The nanobody covered a patch of the target, the Aste57867_19353 protein from Saprolegniaceae, where a helix lay beside a short loop. The loop presented a proline and a cysteine, and the helix a methionine and a leucine, with arginines and asparagines around the rim.

The target sequence: MKRAEAIEYFQGRCARNPCDEDALHNLSVLYKSMGDMDQYQRYARMALLSNRGTHEHANELGLALMAQGKFDQAADQFQSALAANPSYGPSHMNLSALKARRGLYREALTHAEDALKCMPEDVPALRNMGKILDMLGRTQDAVAVNKRALALAPTDAALAHKISLQSVSRGENAQAHAHYDQYRRILGKKVDLKI

The starting nanobody: ELQLVESGGGLVQAGGSLTVSCAASGFTFSLNPTGWSRQAPGKERELVAMIGKDGLTAYADTVEGRFTISRDNAKNTLYLQMNSLKPEDTAMYYCYASVDRPGSKRDEKDGYWGQGTQVTVSG

Predicted structure:
Amino acid sequence: MKRAEAIEYFQGRCARNPCDEDALHNLSVLYKSMGDMDQYQRYARMALLSNRGTHEHANELGLALMAQGKFDQAADQFQSALAANPSYGPSHMNLSALKARRGLYREALTHAEDALKCMPEDVPALRNMGKILDMLGRTQDAVAVNKRALALAPTDAALAHKISLQSVSRGENAQAHAHYDQYRRILGKKVDLKI
Amino acid sequence: ELQLVESGGGLVQAGGSLTVSCAASGFTFSLNPTGWSRQAPGKERELVAMIGKDGLTAYADTVEGRFTISRDNAKNTLYLQMNSLKPEDTAMYYCYASVDRPGSKRDEKDGYWGQGTQVTVSG
Repeated sequence: MKRAEAIEYFQGRCARNPCDEDALHNLSVLYKSMGDMDQYQRYARMALLSNRGTHEHANELGLALMAQGKFDQAADQFQSALAANPSYGPSHMNLSALKARRGLYREALTHAEDALKCMPEDVPALRNMGKILDMLGRTQDAVAVNKRALALAPTDAALAHKISLQSVSRGENAQAHAHYDQYRRILGKKVDLKI
Repeated sequence: ELQLVESGGGLVQAGGSLTVSCAASGFTFSLNPTGWSRQAPGKERELVAMIGKDGLTAYADTVEGRFTISRDNAKNTLYLQMNSLKPEDTAMYYCYASVDRPGSKRDEKDGYWGQGTQVTVSG
């Protein structure tokens, strides 16, 4: 179903029932995919306001607020999602990222650990953990987590490059070369080394 | 029996203000999501404003900043205050209620509408 047809379909459902939770949620996802962050936030808010408001809807509103740079409001929504479901990994990961943006790395690490307990093979959560561990000066632990993420997403050039750079900073030249070679293979071209 | 009765519509000059209200029986606004939709001539009905059971509000982009939805729990009455009215706001305005469908495995909701109140903006 093309995007415009899907929007028209769910708008029709909302015309018949403005509190159609599924239709409101699907509209929010469609507008997010189009880059229309104002409509994404509006429909995410309407989905949350439906009679069945859930931790998933609170998390989605938090993401929409984050896309608009409304970070304090986003944090409130992620906390509300966790109040409804303390084991909801996506809200732990999102709140971890917001705490890290504020320089609260110890708090960010606690949420990152909880996210990985819920979602042990989630590549975005592993990458978030790696960033936080680096900021805490735990670069060896950050490399280990980034390697786990790369094993799960072996075509992620940015991960291979990140591990290579981390290995250089630790003086681990063989590992640095191996991951730099992997980075180049993923890109599928020769790159002159100027670093 | 669920009934929704809108009132307060009328003719108003562009730039003017108007408040419409909705009284409910068989439905409690403070316990359920509710709101306002409108249907202009020749157009599909569109959502205008929504208010949740916790009092959080949402608005269509076409009315945000000009319209305010509110609720009086003691009177079980829903309001839409419309300011800076434009001819494009001319429509039949409906309040709506959403209730869970009895016995549905998916917790599907049935939507209910009042008869509507006409708002005409001349200018």

The structures and all effects on binding came from a prediction model, so they are presumably sensible guesses, but none was measured. Numbering is sequential along each chain and follows no antibody scheme. Each variant was made from, and compared with, the best design so far, called the reference.

The first variant changed glycine 52 to tyrosine in CDR2, and computed binding went down. The glycine had only grazed the target's Leu49. With tyrosine the nanobody could not be placed reliably, so crowding by the ring was plausible but unconfirmed.

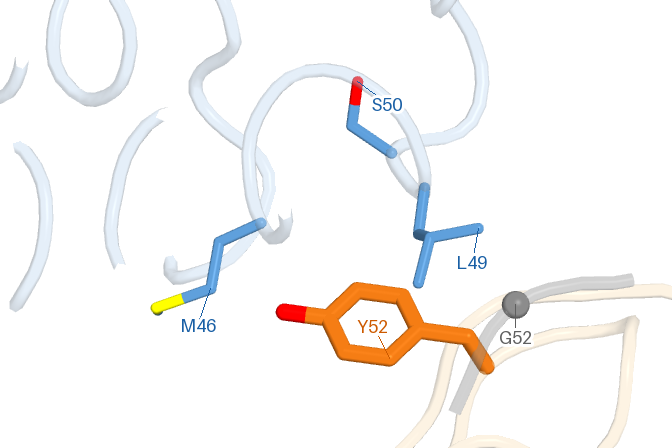
Glycine 52 to tyrosine, with the old residue in gray, the new in orange, and the target's Met46, Leu49 and Ser50 in blue. These views use one predicted model apiece and draw its polar contacts as dashes; only those that persist from model to model count as bonds in the text.

Mutating tyrosine 96 to aspartate in CDR3 lowered computed binding. The ring had rested on the target's Pro18 and Cys19, and the variant gave no convincing complex. A short, charged side chain was presumably a poor partner for that nonpolar pair.

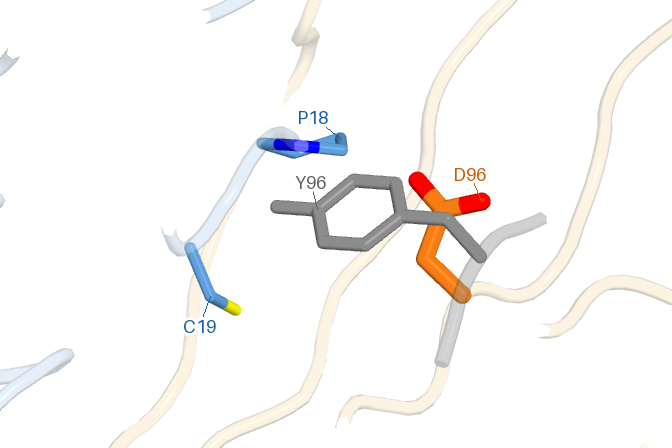
Tyrosine 96 to aspartate, beside the target's Pro18 and Cys19.

With proline 33 to asparagine in CDR1 and leucine 56 to isoleucine in CDR2, computed binding fell. Pro33 had sat against the target's Cys19, Ser50 and Asn51, and Leu56 against its Leu49. The variant's placement was uncertain, and neither mutation could be blamed alone.

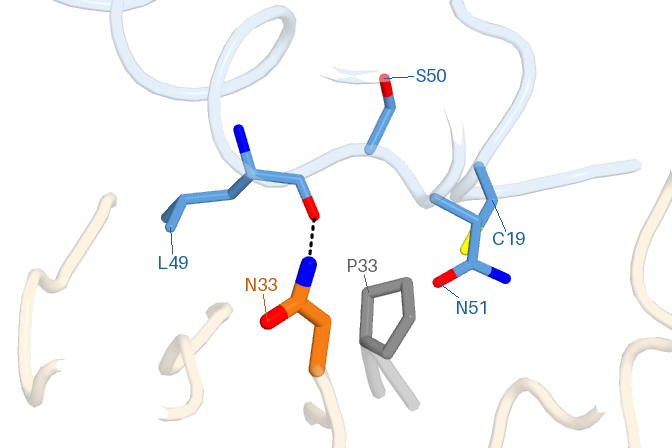
Proline 33 to asparagine, with the target's Cys19, Leu49, Ser50 and Asn51.

Computed binding also went down for alanine 58 to leucine in CDR2. The alanine's methyl had fitted against Arg45 and Met46 on the target helix. Leucine may have needed more room, though there was no dependable structure to check.

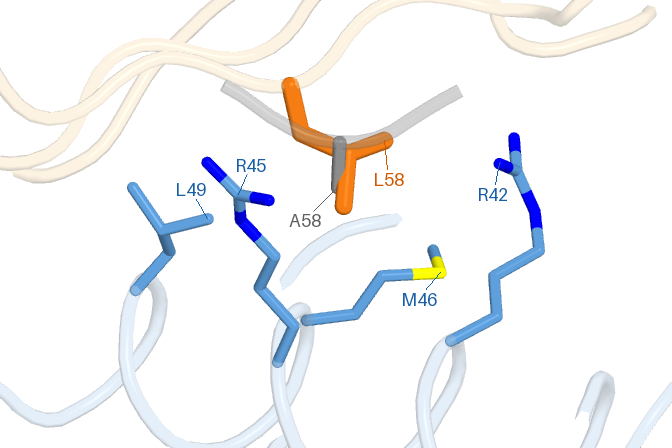
Alanine 58 to leucine, with the target's Arg42, Arg45, Met46 and Leu49.

Changing lysine 109 to threonine in CDR3 raised computed binding, and this variant became the reference. The lysine had leaned on the target's Asn51, whereas threonine merely brushed its Asn17. These contacts did not explain the gain.

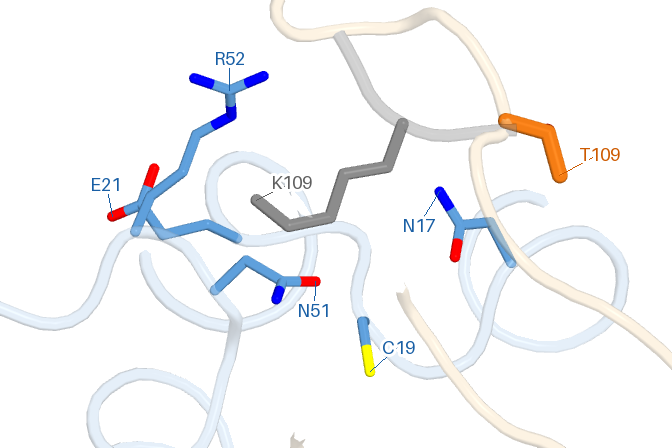
Lysine 109 to threonine, with the target's Asn17, Cys19, Glu21, Asn51 and Arg52.

Methionine 50 to lysine and tyrosine 59 to methionine, both in CDR2, together sent computed binding sharply down. The binder's Met50 had lain on the target's Met46 and Leu49, while Tyr59 had only skimmed its Arg42 and Met46. No credible complex emerged. Bringing a charge onto the hydrophobic patch seemed the likelier cause, but the two mutations were not separated.

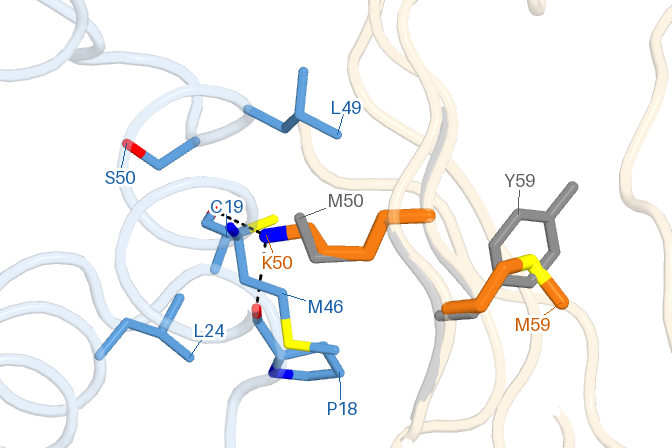
Methionine 50 to lysine and tyrosine 59 to methionine, with target residues including Pro18, Cys19, Met46 and Leu49.

For serine 104 to glutamine in CDR3, computed binding went down. Neither residue held a steady contact with the target. Elsewhere, the binder's Arg106 gained a hydrogen bond to the backbone of target Ser50, its Asp107 backbone gained one to target Asn17, and its Glu108 settled against target Arg13. The added contacts left the decline unexplained.

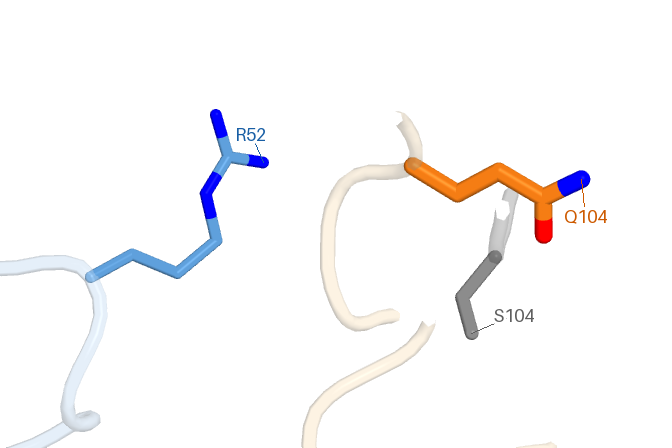
Serine 104 to glutamine, with the target's Arg52.

Pairing glycine 52 to glutamine with leucine 56 to tyrosine in CDR2 brought a large drop in computed binding. Leu56 had covered the target's Leu48 and Leu49, with Gly52 just reaching the latter. Two bulkier residues may have crowded this end of the helix, but the variant could not be positioned with confidence.

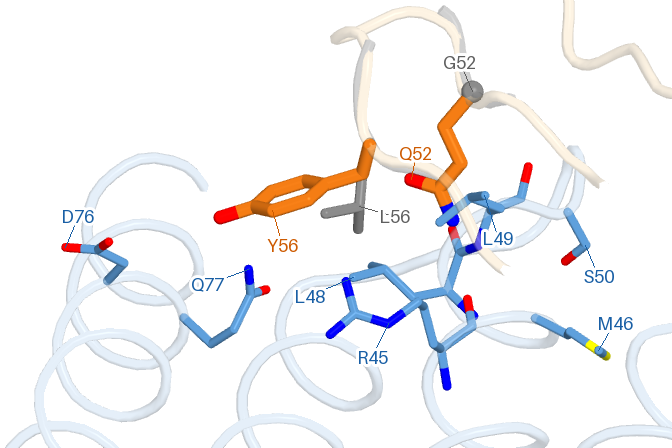
Glycine 52 to glutamine and leucine 56 to tyrosine, laid onto the reference's pose, with target residues including Arg45, Met46, Leu48 and Leu49.

With tyrosine 96 to tryptophan and valine 99 to serine in CDR3, computed binding went up, and both were carried into the new reference. Trp96 lay on the target's Pro18 and Cys19 as the tyrosine had, and Ser99, like the valine, hardly met its Asn51. The broader indole may have covered the loop better, although the credit belonged to the pair.

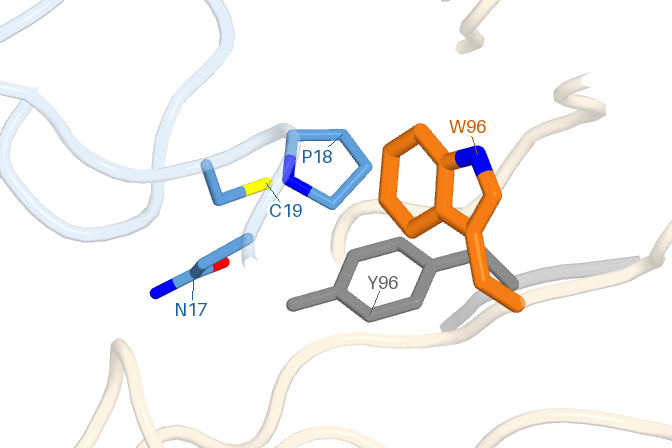
Tyrosine 96 to tryptophan, with the target's Asn17, Pro18 and Cys19.

Alanine 58 to leucine was tried on this new reference, and computed binding again fell. Leucine reached the target's Met46 as well as Arg45, and the framework's Trp113 gained packing and a hydrogen bond with target Arg16. However, the framework's Asp61 lost its hydrogen bond to target Gln39 and its contact with target Arg42, and the binder's Glu64 lost its salt bridge to that arginine. The extra bulk probably levered this polar edge away.

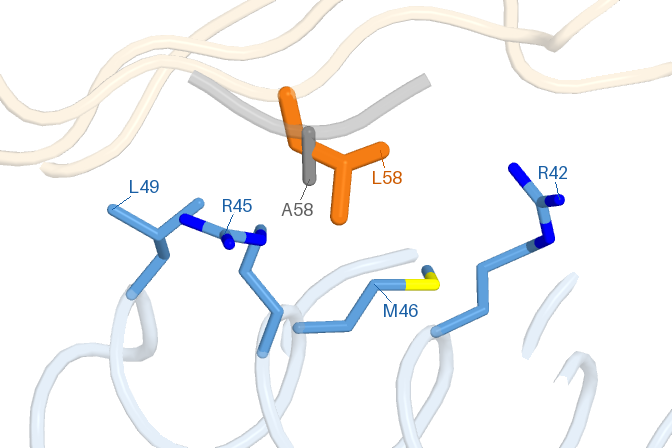
Alanine 58 to leucine, alongside the target's Arg42, Arg45, Met46 and Leu49.

Serine 104 to glycine with glutamate 108 to serine, both in CDR3, left computed binding about level, so the reference stood. Position 104 gave up a faint touch on the target's Arg52, position 108 stayed at the fringe of its Asn17, and the binder's Asp100 came away from target Asn51. These changes appeared peripheral.

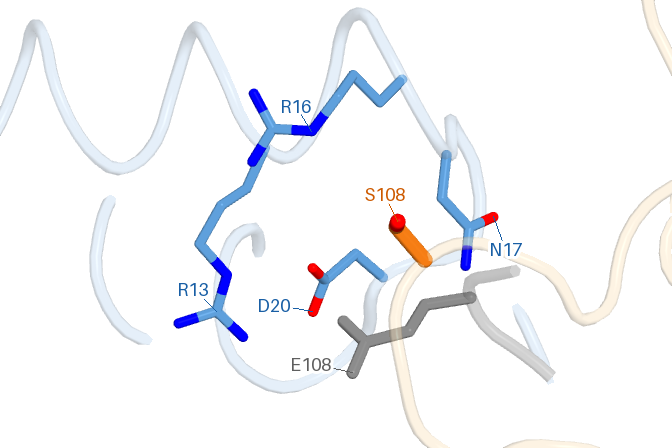
Glutamate 108 to serine, with the target's Arg13, Arg16, Asn17 and Asp20.

Mutating methionine 50 to asparagine drove computed binding far down. The shorter, polar side chain scarcely reached the target's Met46 and Leu49, and the framework's Leu47 shifted from target Met46 to Pro18. A new salt bridge from the binder's Asp100 to target Arg52 apparently could not offset the lost hydrophobic packing.

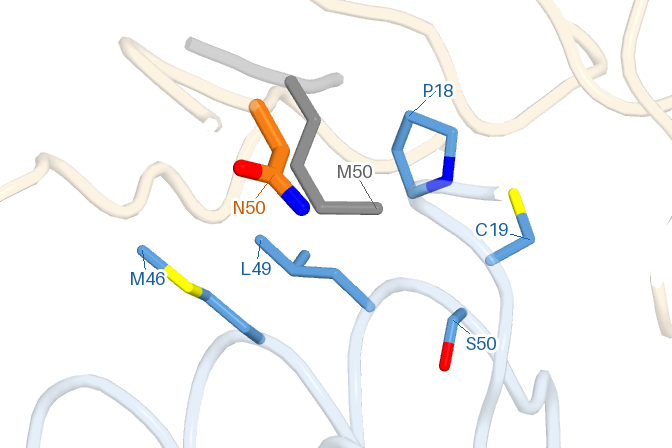
Methionine 50 to asparagine, with the target's Pro18, Cys19, Met46, Leu49 and Ser50.

After tyrosine 59 to glutamate in CDR2, computed binding was essentially unchanged, and the mutation was not kept. The tyrosine had hydrogen-bonded to the target's Arg42 through its backbone, while glutamate only grazed Arg42 and Met46. The ring itself seemed to contribute little.

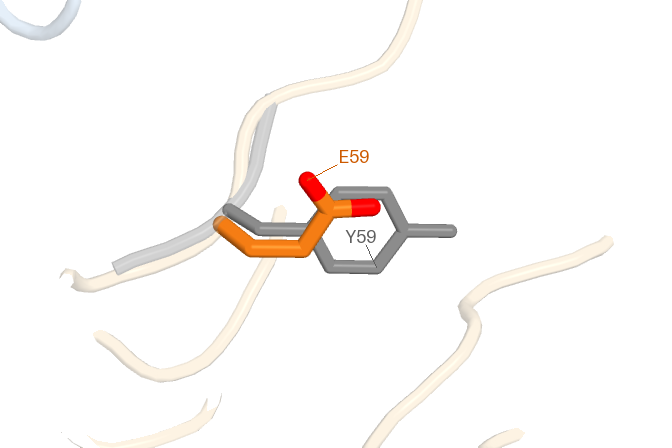
Tyrosine 59 to glutamate, with no target residue near enough to be drawn.

Computed binding dropped steeply with methionine 50 to tyrosine. The ring still lay on the target's Met46 and Leu49 and added a hydrogen bond to the backbone of its Ser50, while the binder's Ala58 gained contact with Met46. The contacts alone did not account for the loss; perhaps a rigid ring fitted poorly where a flexible chain had been.

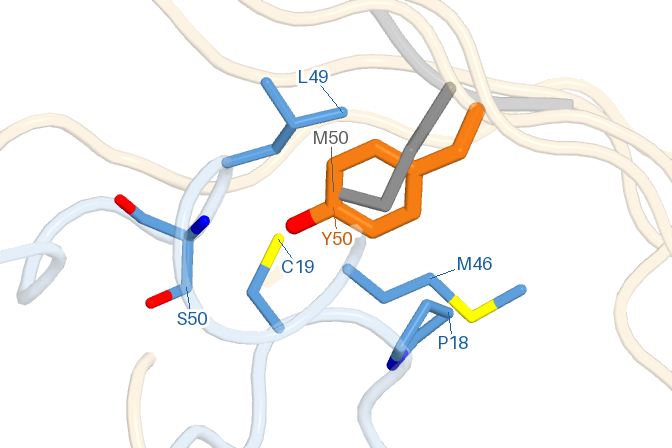
Methionine 50 to tyrosine, with the target's Pro18, Cys19, Met46, Leu49 and Ser50.

Changing methionine 50 to isoleucine lowered computed binding, though less than asparagine or tyrosine had. Isoleucine kept the contacts with the target's Met46 and Leu49, but the binder's Tyr59 lost its backbone hydrogen bond to target Arg42. Together, the substitutions suggested that this site favored both methionine's nonpolar character and its slender, unbranched shape.

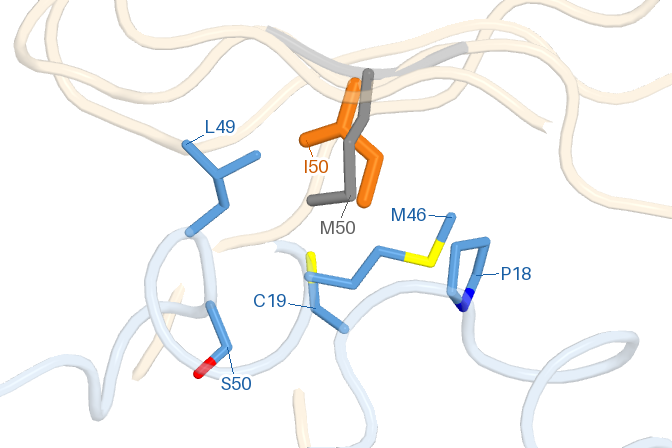
Methionine 50 to isoleucine, with the target's Pro18, Cys19, Met46, Leu49 and Ser50.

With glycine 111 to valine in CDR3, computed binding went up, making this variant the reference. Glycine had made no lasting contact, whereas valine nestled against the target's Asn17 and Pro18. The backbone of the binder's Ser98 also gained a hydrogen bond to target Asn51. Valine probably extended the nonpolar cover over the proline and may have steadied CDR3.

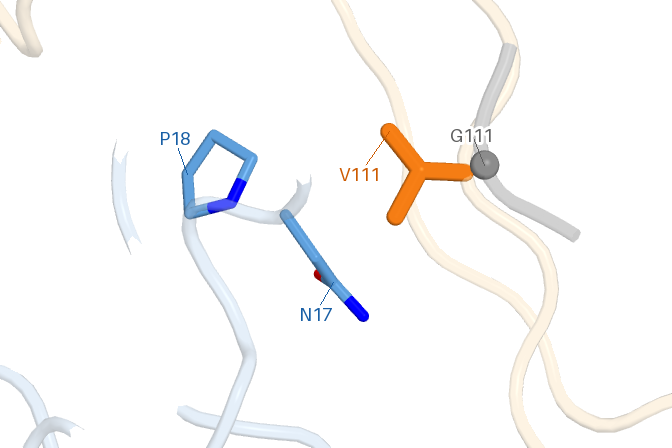
Glycine 111 to valine, beside the target's Asn17 and Pro18.

Proline 33 to aspartate in CDR1 took computed binding a long way down. Proline had spanned the target's Cys19, Ser50 and Asn51, and the variant yielded no trustworthy arrangement. As in the earlier pair containing asparagine, a polar side chain may have been a poor substitute for the compact ring, here with the added cost of burying a charge.

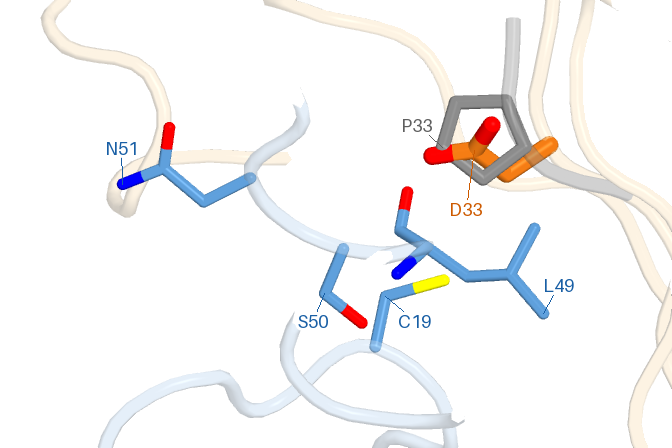
Proline 33 to aspartate, with the target's Cys19, Leu49, Ser50 and Asn51.

Mutating tryptophan 96 to valine brought computed binding down. Valine held the target's Pro18 but no longer reached Cys19, and the binder's Ser98 lost its backbone hydrogen bond to target Asn51. New contacts from the binder's Leu47, Met50 and Thr109 to the target's Pro18, Cys19 and Asn17, respectively, apparently did not replace the broad ring.

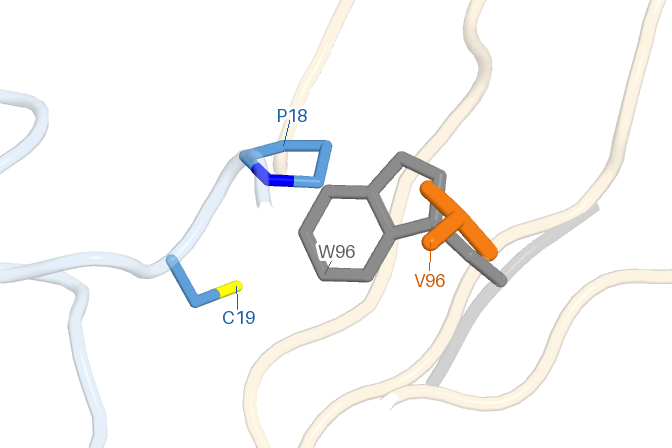
Tryptophan 96 to valine, beside the target's Pro18 and Cys19.

The best design therefore carried lysine 109 to threonine, tyrosine 96 to tryptophan, valine 99 to serine and glycine 111 to valine. Its computed binding was far above that of the start, and its interface was predicted with moderate confidence.

Its sequence: ELQLVESGGGLVQAGGSLTVSCAASGFTFSLNPTGWSRQAPGKERELVAMIGKDGLTAYADTVEGRFTISRDNAKNTLYLQMNSLKPEDTAMYYCWASSDRPGSKRDETDVYWGQGTQVTVSG

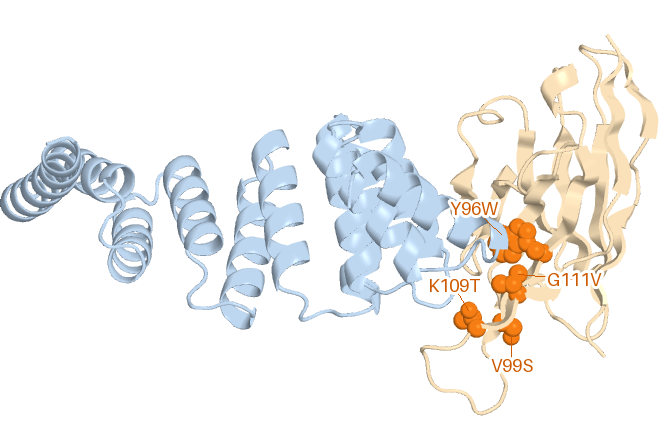
The whole final complex, with the target in pale blue, the binder in pale orange, and side chains that differ from the start as orange spheres.

Overall, the predictions favored a binder with closely fitted nonpolar side chains over both the loop and the helix. On the target's Pro18 and Cys19 they favored a broad aromatic at binder position 96, with Val111 and Trp113 also against the proline and Pro33 against the cysteine. On the target's Met46 and Leu49 they preferred methionine at binder position 50 to every replacement tried, with Leu56 nearby and small residues at 52 and 58. At the rim, the binder's Asp61 and Glu64 met target Arg42, and its Asp100 paired with target Arg52. The predictions disfavored charged or short polar residues at binder positions 33, 50 and 96, a ring or branch at 50, and bulk at 52 or 58, and extra hydrogen bonds elsewhere did not rescue variants that disturbed this core.